Mutating a minibinder against a DUF3783 domain-containing protein

The binder covers a surface made of an exposed strand edge and the helices that flank it. The target is a DUF3783 domain-containing protein from Eubacteriales, and the sequence may represent just one domain of it. All structures and binding effects here are computed, and none is measured.

Target sequence: MSNNKLMLIYGFEEKEKDFLDKIILELNLPSYKIIEKTMGNMTLRDIINGLKIETYNQYIPDEKVILFNNFSDEEVNAAVKAIRSNKELKPILAVVTPTSINWEFHTLLEHLLEERKQAQKYIKQKNK

Starting binder: QKFYSGGYIPDKVLYEEVLKVIEKIPGMKKLKKKYRKKVKKGEEIVEYEDLPKEVIKELRKNFQ

Predicted structure:
């Protein structure tokens, strides 16, 4: 067992998945599992473990997300560099943490959006 | 301070913030000198993926 070393992706279109497949092959990275909109109430732990829970409609934003689970620092760095080389695809990138693995996906996405917003706001304030 | 408990990986960071992190690391004299010079010149922003691996490792400690 690979200790659940994988990516989780959300909101990707077929062309964008093709791009990721090329990166995975080229860099010999672990593969990904897809998070669907119906999985918003699943914890990341349950998604990573391959459980599928019947869900109900919950608002999940139309964002593109890649989560790295149990990647080495080297693997994360290589993946981030390769993904960000495509200037037309700007997904939210995050590592799964000891804290976030216990969060439901909808909660995680809300936190990531806020973290991105705060990071961008901080950069913007420094330019004044 | 743990701003990114969700594990967010920023696309841009400030040289000023990078410098704060690397000043704590023993060694790296050339990098420290380079970044001090960039801050002094008023260069503010660096792309996250352009940072050296050692720097990224230290920044990522703040993600937990």
């Amino acid at each position: 067992m690979s200790n659940n070393k994988l990516m989780l992706i959300y909101g990707f279109e077929e062309k964008e998945k093709d791009f990721l497949d090329k990166i995975i092959l080229e860099l010999n990275l672990p593969s990904y599992k897809i998070i669907e909109k119906t999985m918003g109430n699943m914890t990341l732990r349950d998604i990573i473990n391959g459980l599928k829970i019947e869900t109900y409609n919950q608002y999940i934003p139309d964002e593109k997300v890649i989560l790295f689970n149990n990647f080495s620092d080297e693997e994360v760095n290589a993946a981030v560099k390769a993904i960000r080389s495509n200037k037309e695809l700007k997904p939210i990138l995050a590592v799964v943490t000891p804290t976030s693995i216990n969060w439901e996906f909808h909660t995680l996405l809300e936190h990531l959006l806020e973290e991105r917003k705060q990071a961008q706001k901080y950069i913007k304030q420094k330019n004044k | 301070q743990k701003f990114y408990s969700g594990g967010y990986i920023p696309d841009k960071v400030l040289y000023e913030e990078v410098l704060k992190v690397i000043e704590k690391i023993p060694g790296m004299k050339k990098l420290k000198k380079k970044y001090r010079k960039k801050v002094k010149k008023g260069e503010e922003i660096v792309e996250y993926e352009d940072l050296p691996k050692e720097v990224i490792k230290e920044l990522r400690k703040n993600f937990q």

The binder has 64 residues, so every higher number below belongs to the target. A binder loop, Y4 to P10, runs along the strand edge. G7 and I9 pair backbone to backbone with target V95 and L93, and other parts of the loop backbone hydrogen-bond to R84, T97 and E115. Binder L14, E16, E17 and I45 meet the target helix bearing Y122, I123 and K126, while the binder's third helix faces D73, V76 and N77. Each variant is compared with the current lead, initially this starting design.

The first variant combines Y4->K and G7->F. Y4 rests against target E115, and G7 pairs with V95. The predicted effect is negative. F7 keeps the pairing and reaches W103, L108 and their neighbours, but K4 finds no stable partner, and loop hydrogen bonds to T97 and E115 are lost. The added packing may not repay the disturbance to the loop, though either mutation could be responsible.

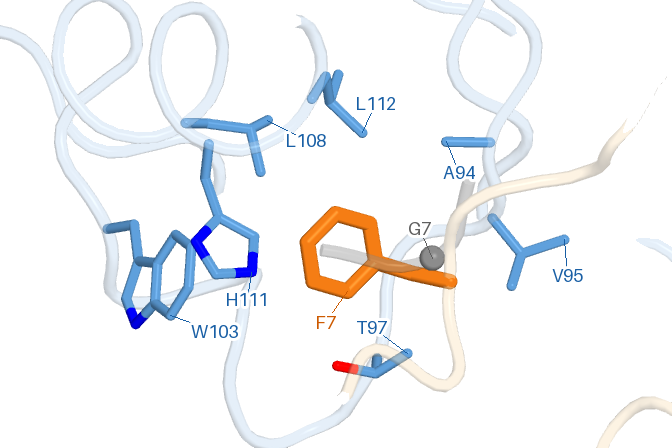
G7->F near target V95, W103 and L108, with the old side chain gray, the new one orange and target residues blue. Throughout, dashed lines are the polar contacts of just the one model drawn; the discussion ignores those that don't recur across predictions.

D11->E and I56->K alter an aspartate that grazes target R84 and an isoleucine lying against N77. The pair is predicted to be advantageous and becomes the current lead. The longer E11 settles against R84, K56 only brushes N77, and binder K57 gains a salt bridge to D73. Better charge pairing is a plausible reason, with the credit unresolved between the two mutations.

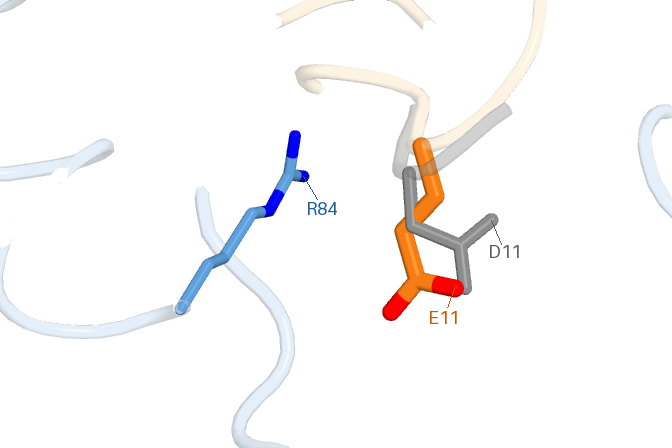
D11->E beside target R84.

Next come G6->L and K57->R. The G6 backbone hydrogen-bonds to target E115, and K57 pairs with D73. This variant is predicted to be damaging. R57 preserves the salt bridge. L6 reaches W103, L108 and H111, but positions 4 to 6 let go of E115, suggesting that the loop shifts to fit the leucine.

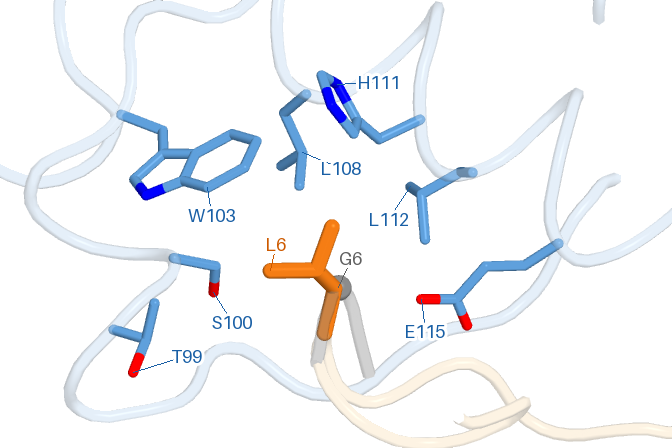
G6->L among target W103, L108, H111 and E115.

E11->D shortens the side chain against target R84, and R60->E replaces an arginine that bridges to D73, touches V76 and hydrogen-bonds to N77. Together they have a negative predicted effect. D11 still meets R84, whereas E60 has no lasting contact. A carboxylate facing the acidic D73 is a likely cost.

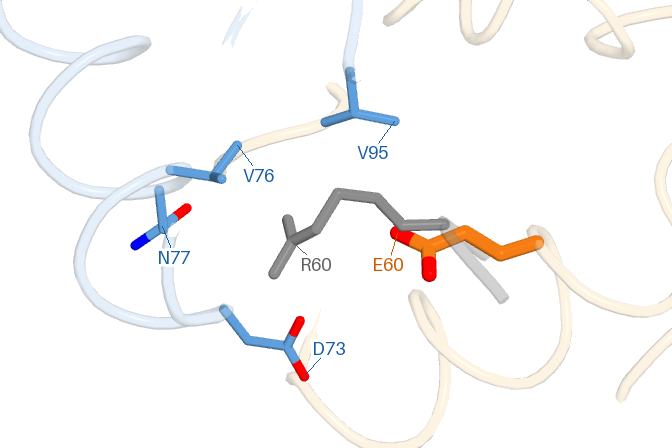
R60->E with target D73, V76 and N77.

I9->L is paired with E11->S. I9 sits against target F68, L93 and A94, and E11 against R84. The predicted effect is strongly negative. Yet L9 keeps its backbone bonds and adds V95, and S11 still touches R84. Only some packing by binder K57 and R60 disappears, so the contacts leave the size of the drop unexplained.

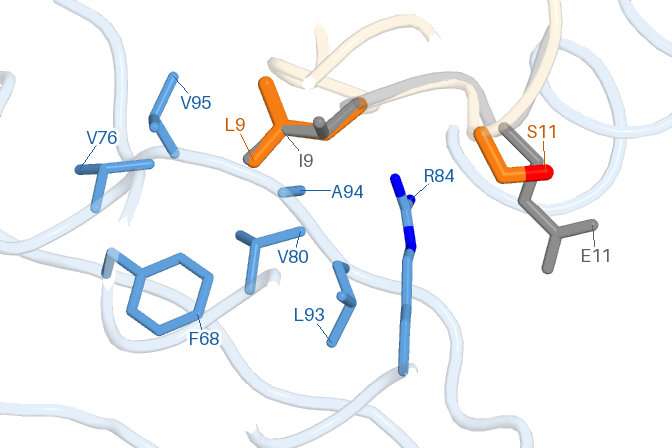
I9->L and E11->S with target F68, R84, L93 and A94.

E49->D and K53->P change a glutamate that touches target V80 and K81 and bridges to R84, and a lysine that skims N77. The predicted effect is positive, and both enter the current lead. D49 gives up the salt bridge, and neither new residue makes much contact. Elsewhere, binder Y4 gains A119 and E17 hydrogen-bonds to Y122. Proline might steady the third helix near its start, but the direct contacts do not explain the gain.

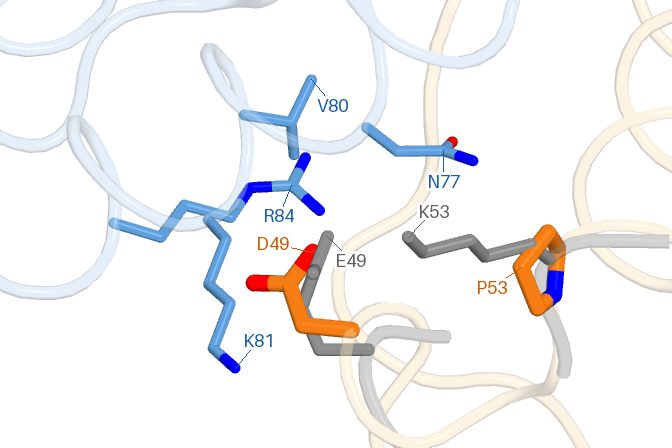
E49->D and K53->P near target N77, V80, K81 and R84.

G6->L now comes with D49->S. G6 bonds to target E115, while D49 lies loosely by V80, K81 and R84. The combination is predicted to be severely damaging. L6 again reaches the W103 patch as positions 4 to 6 release E115, and S49 only grazes V80. Removing a negative charge near K81 and R84 may compound the loop's loss.

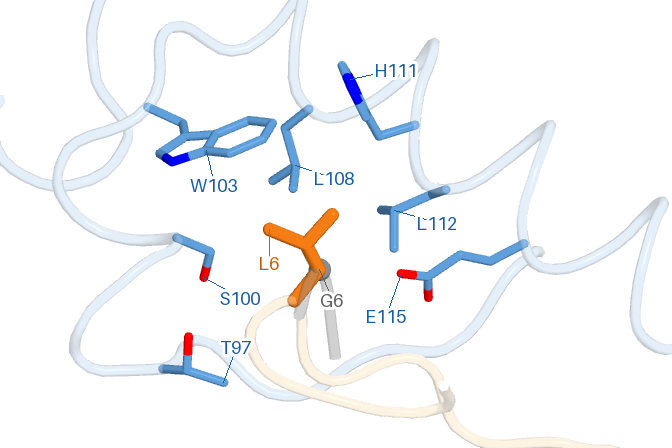
G6->L with target W103, L108, H111 and E115.

K2->P and E44->N replace a lysine with no steady partner and a glutamate at the fringe of target K126 and N127. This variant is predicted to be advantageous and takes over as the current lead. P2 lies against Y122, while N44 stays peripheral. Proline rings pack well against aromatic rings, which could account for the gain, although the mutation is not tested alone.

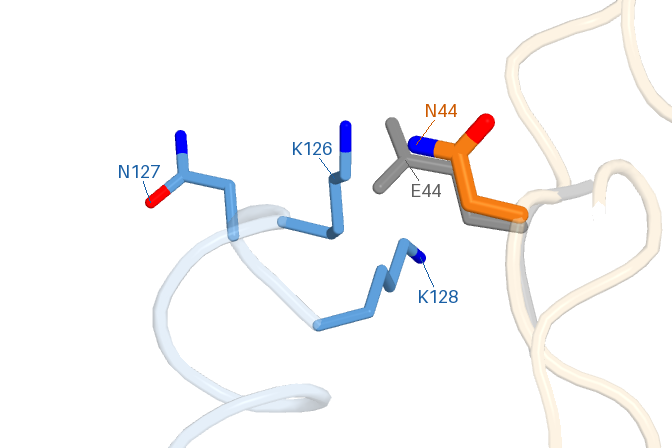
E44->N near target K126, N127 and K128.

On this lead, G6->L and D49->S are applied again, with G6 still bonded to target E115 and D49 still near V80, K81 and R84. The predicted effect is strongly negative. The same exchange of E115 contacts for hydrophobic ones appears, so the new background does not seem to change how the loop responds.

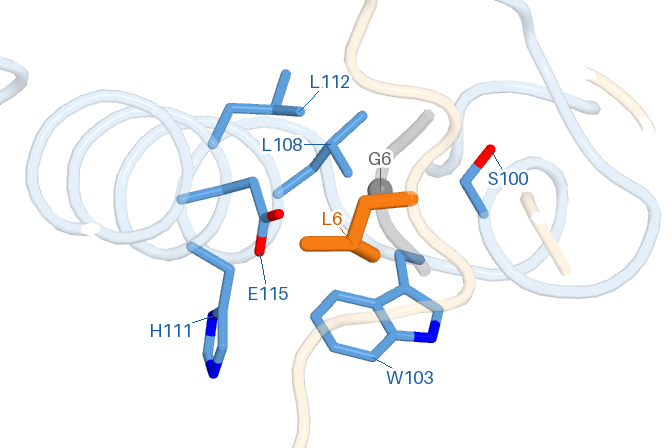
G6->L facing target W103, L108, H111 and E115.

E11->R and K12->E reverse two charges, one against target R84 and one marginally touching I123. The swap is predicted to be tolerated, with about no change, and the current lead stays. R11 rests against R84 despite their like charges, and E12 remains marginal. Charge pairing at position 11 therefore looks less important than it first seemed.

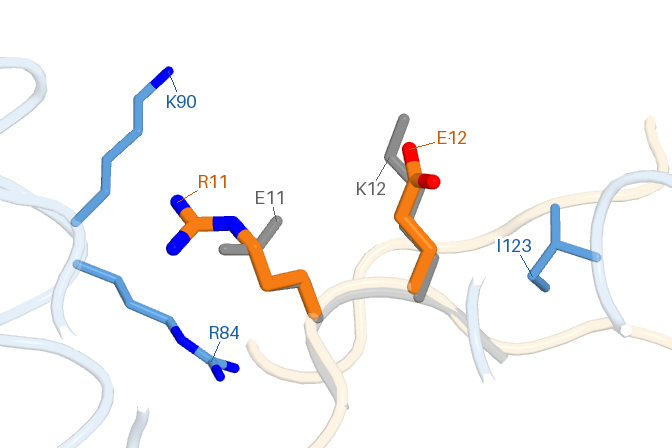
E11->R and K12->E with target R84, K90 and I123.

P2->K and E17->A both alter residues lying against target Y122, to which E17 also hydrogen-bonds. They are predicted to be damaging. Neither K2 nor A17 holds a contact, which supports a role for Y122 without separating its two partners.

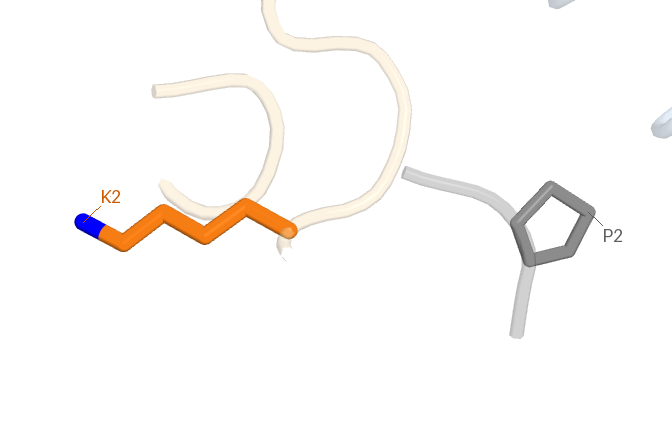
P2->K, with the old binder laid onto the new pose and no target residue close enough to draw.

V13->W and Y48->N act at the rim, where V13 grazes target I123 and Y48 grazes R84. Here the predicted effect is negative. Both replacements remain peripheral, while the K57 bridge to D73 and binder Q64's contact with T97 vanish. The cost may be an indirect shift of the binder's C-terminal end.

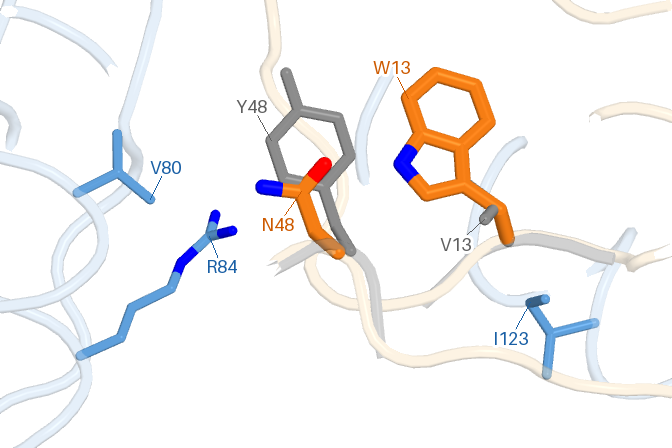
Y48->N and V13->W with target V80, R84 and I123.

G6->A and V13->F replace the glycine bonded to target E115 and the valine beside I123. The variant is predicted to be damaging. A6 keeps the bond and adds W103, H111 and L112, while F13 gains nothing. Binder E17 loses its hydrogen bond to Y122, but other contacts form, leaving no clear cause.

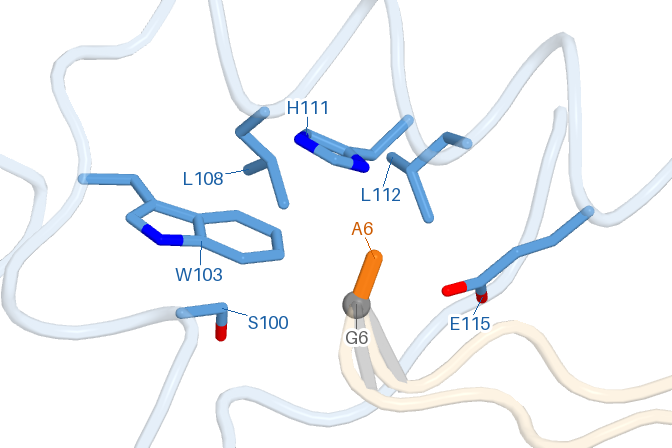
G6->A among target W103, H111, L112 and E115.

G6->L is combined with K56->A, changing residues that meet target E115 and N77, respectively. Their predicted effect is negative. A56 hardly reaches N77. L6 finds its usual hydrophobic partners, but its own backbone bond to E115 and that of binder Y8 are lost, again suggesting a displaced loop.

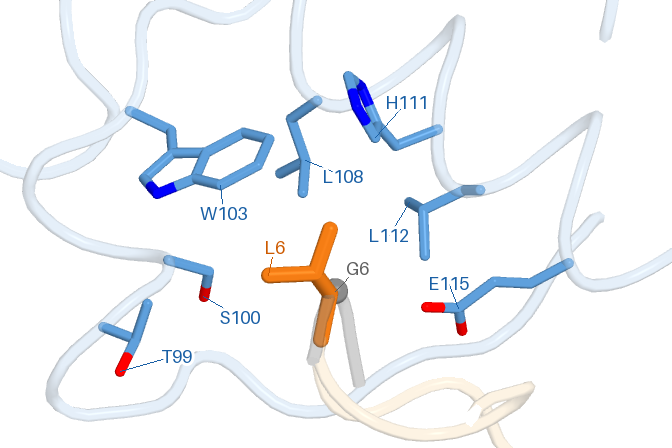
G6->L beside target W103, L108, H111 and E115.

K12->H and K57->Y replace one lysine that skims target I123 and another that bridges to D73. These mutations are predicted to be damaging. H12 makes fuller contact with I123, and Y57 still lies against D73. A neutral ring cannot form the salt bridge, which is the likely loss.

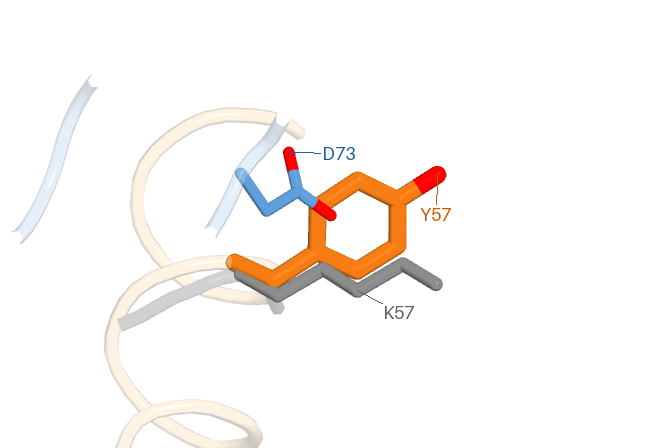
K57->Y beside target D73.

G6->I and E11->D alter the contacts with target E115 and R84. The predicted effect is negative. I6 touches W103, L108, H111, L112 and E115, but the backbone bonds from positions 5, 6 and 8 to E115 disappear, and D11 draws away from R84. Hydrophobic contact again seems a poor substitute for those bonds.

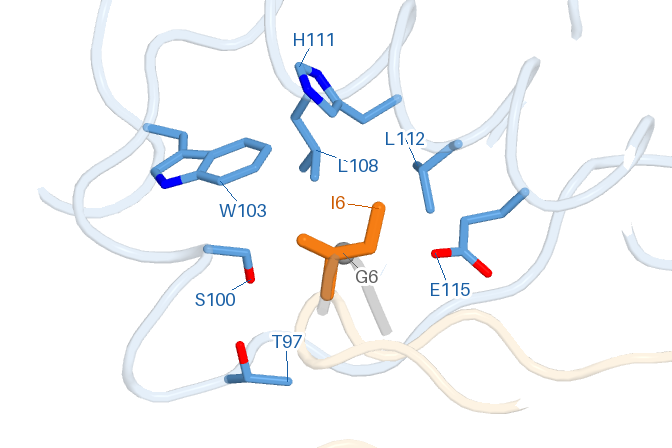
G6->I among target W103, L108, H111, L112 and E115.

Q1->K and I9->T change a terminal residue that brushes target Y122 and the isoleucine seated against F68, L93 and A94. The pair is predicted to be severely damaging. The complex cannot be modelled reliably, so no new contacts can be read. A smaller, polar side chain may suit this hydrophobic site poorly, and the earlier leucine variant hints that shape matters too.

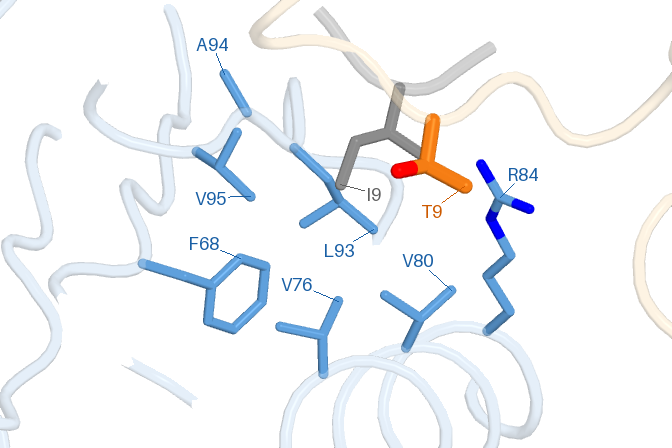
I9->T with target F68, L93 and A94.

G7->F returns with L14->Y. G7 pairs with target V95, and L14 lies across Y122, I123 and K126. The predicted effect is strongly negative. Y14 keeps those partners and adds hydrogen bonding to the target backbone, while F7 keeps its pairing and reaches W103 and L108. However, binder Y4 and Y8 leave A119, and S5 loses its bond to T97, as in the other F7 variant. Loop distortion is plausible, though Y14 may contribute.

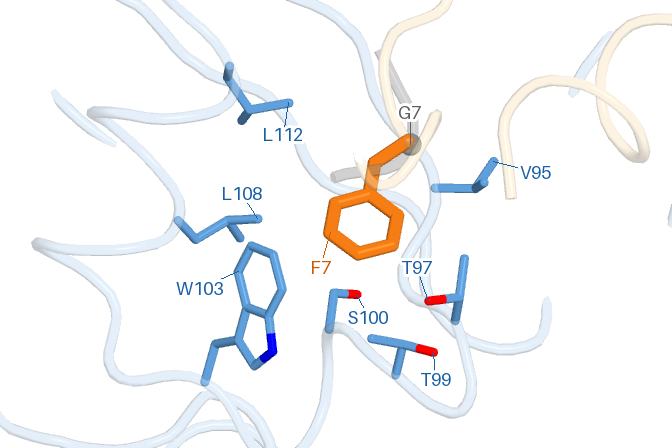
G7->F near target V95, T97, W103 and L108.

V13->I and E17->Y replace the valine at the edge of target I123 and the glutamate bonded to Y122. This variant is predicted to be damaging. I13 stays marginal and Y17 finds no stable partner. As with alanine at position 17, losing Y122 is a reasonable explanation.

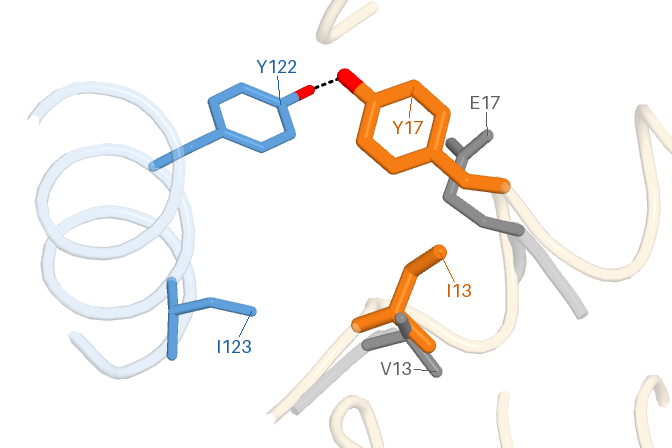
E17->Y and V13->I with target Y122 and I123.

The best design overall carries K2->P, D11->E, E44->N, E49->D, K53->P and I56->K. Their combined predicted effect relative to the start is strongly positive, and the interface is modelled with confidence.

Final binder: QPFYSGGYIPEKVLYEEVLKVIEKIPGMKKLKKKYRKKVKKGENIVEYDDLPPEVKKELRKNFQ

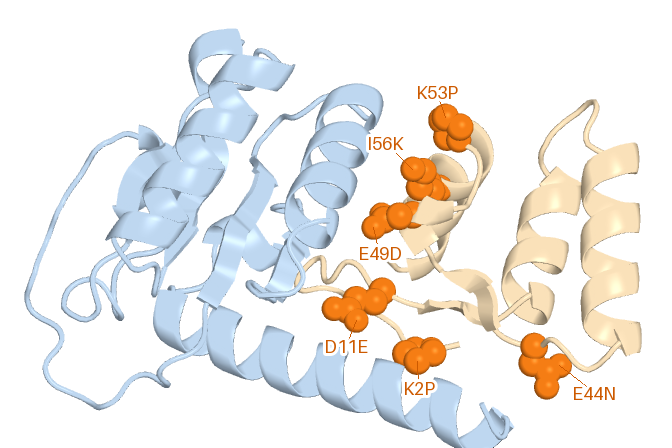
The final complex, with the target pale blue, the binder pale orange and side chains that differ from the start as orange spheres.

Because mutations come in pairs, preferences at single positions are inferences. The predictions favor a loop whose backbone pairs with target L93 and V95 and hydrogen-bonds to R84, T97 and E115. That loop has glycine at 6 and 7, tyrosine at 4 and 8, and isoleucine at 9. Around target Y122, I123 and K126, they favor proline at 2, leucine at 14 and a hydrogen-bonding glutamate at 17. Facing D73 and N77, they favor basic side chains at 56, 57 and 60. Position 11 accepts a long side chain of either charge, and D49 with P53 is favored despite little direct contact. The predictions argue against replacing I9, removing the positive charges opposite D73, stripping the contacts around Y122, or enlarging either loop glycine to reach the hydrophobic patch at W103.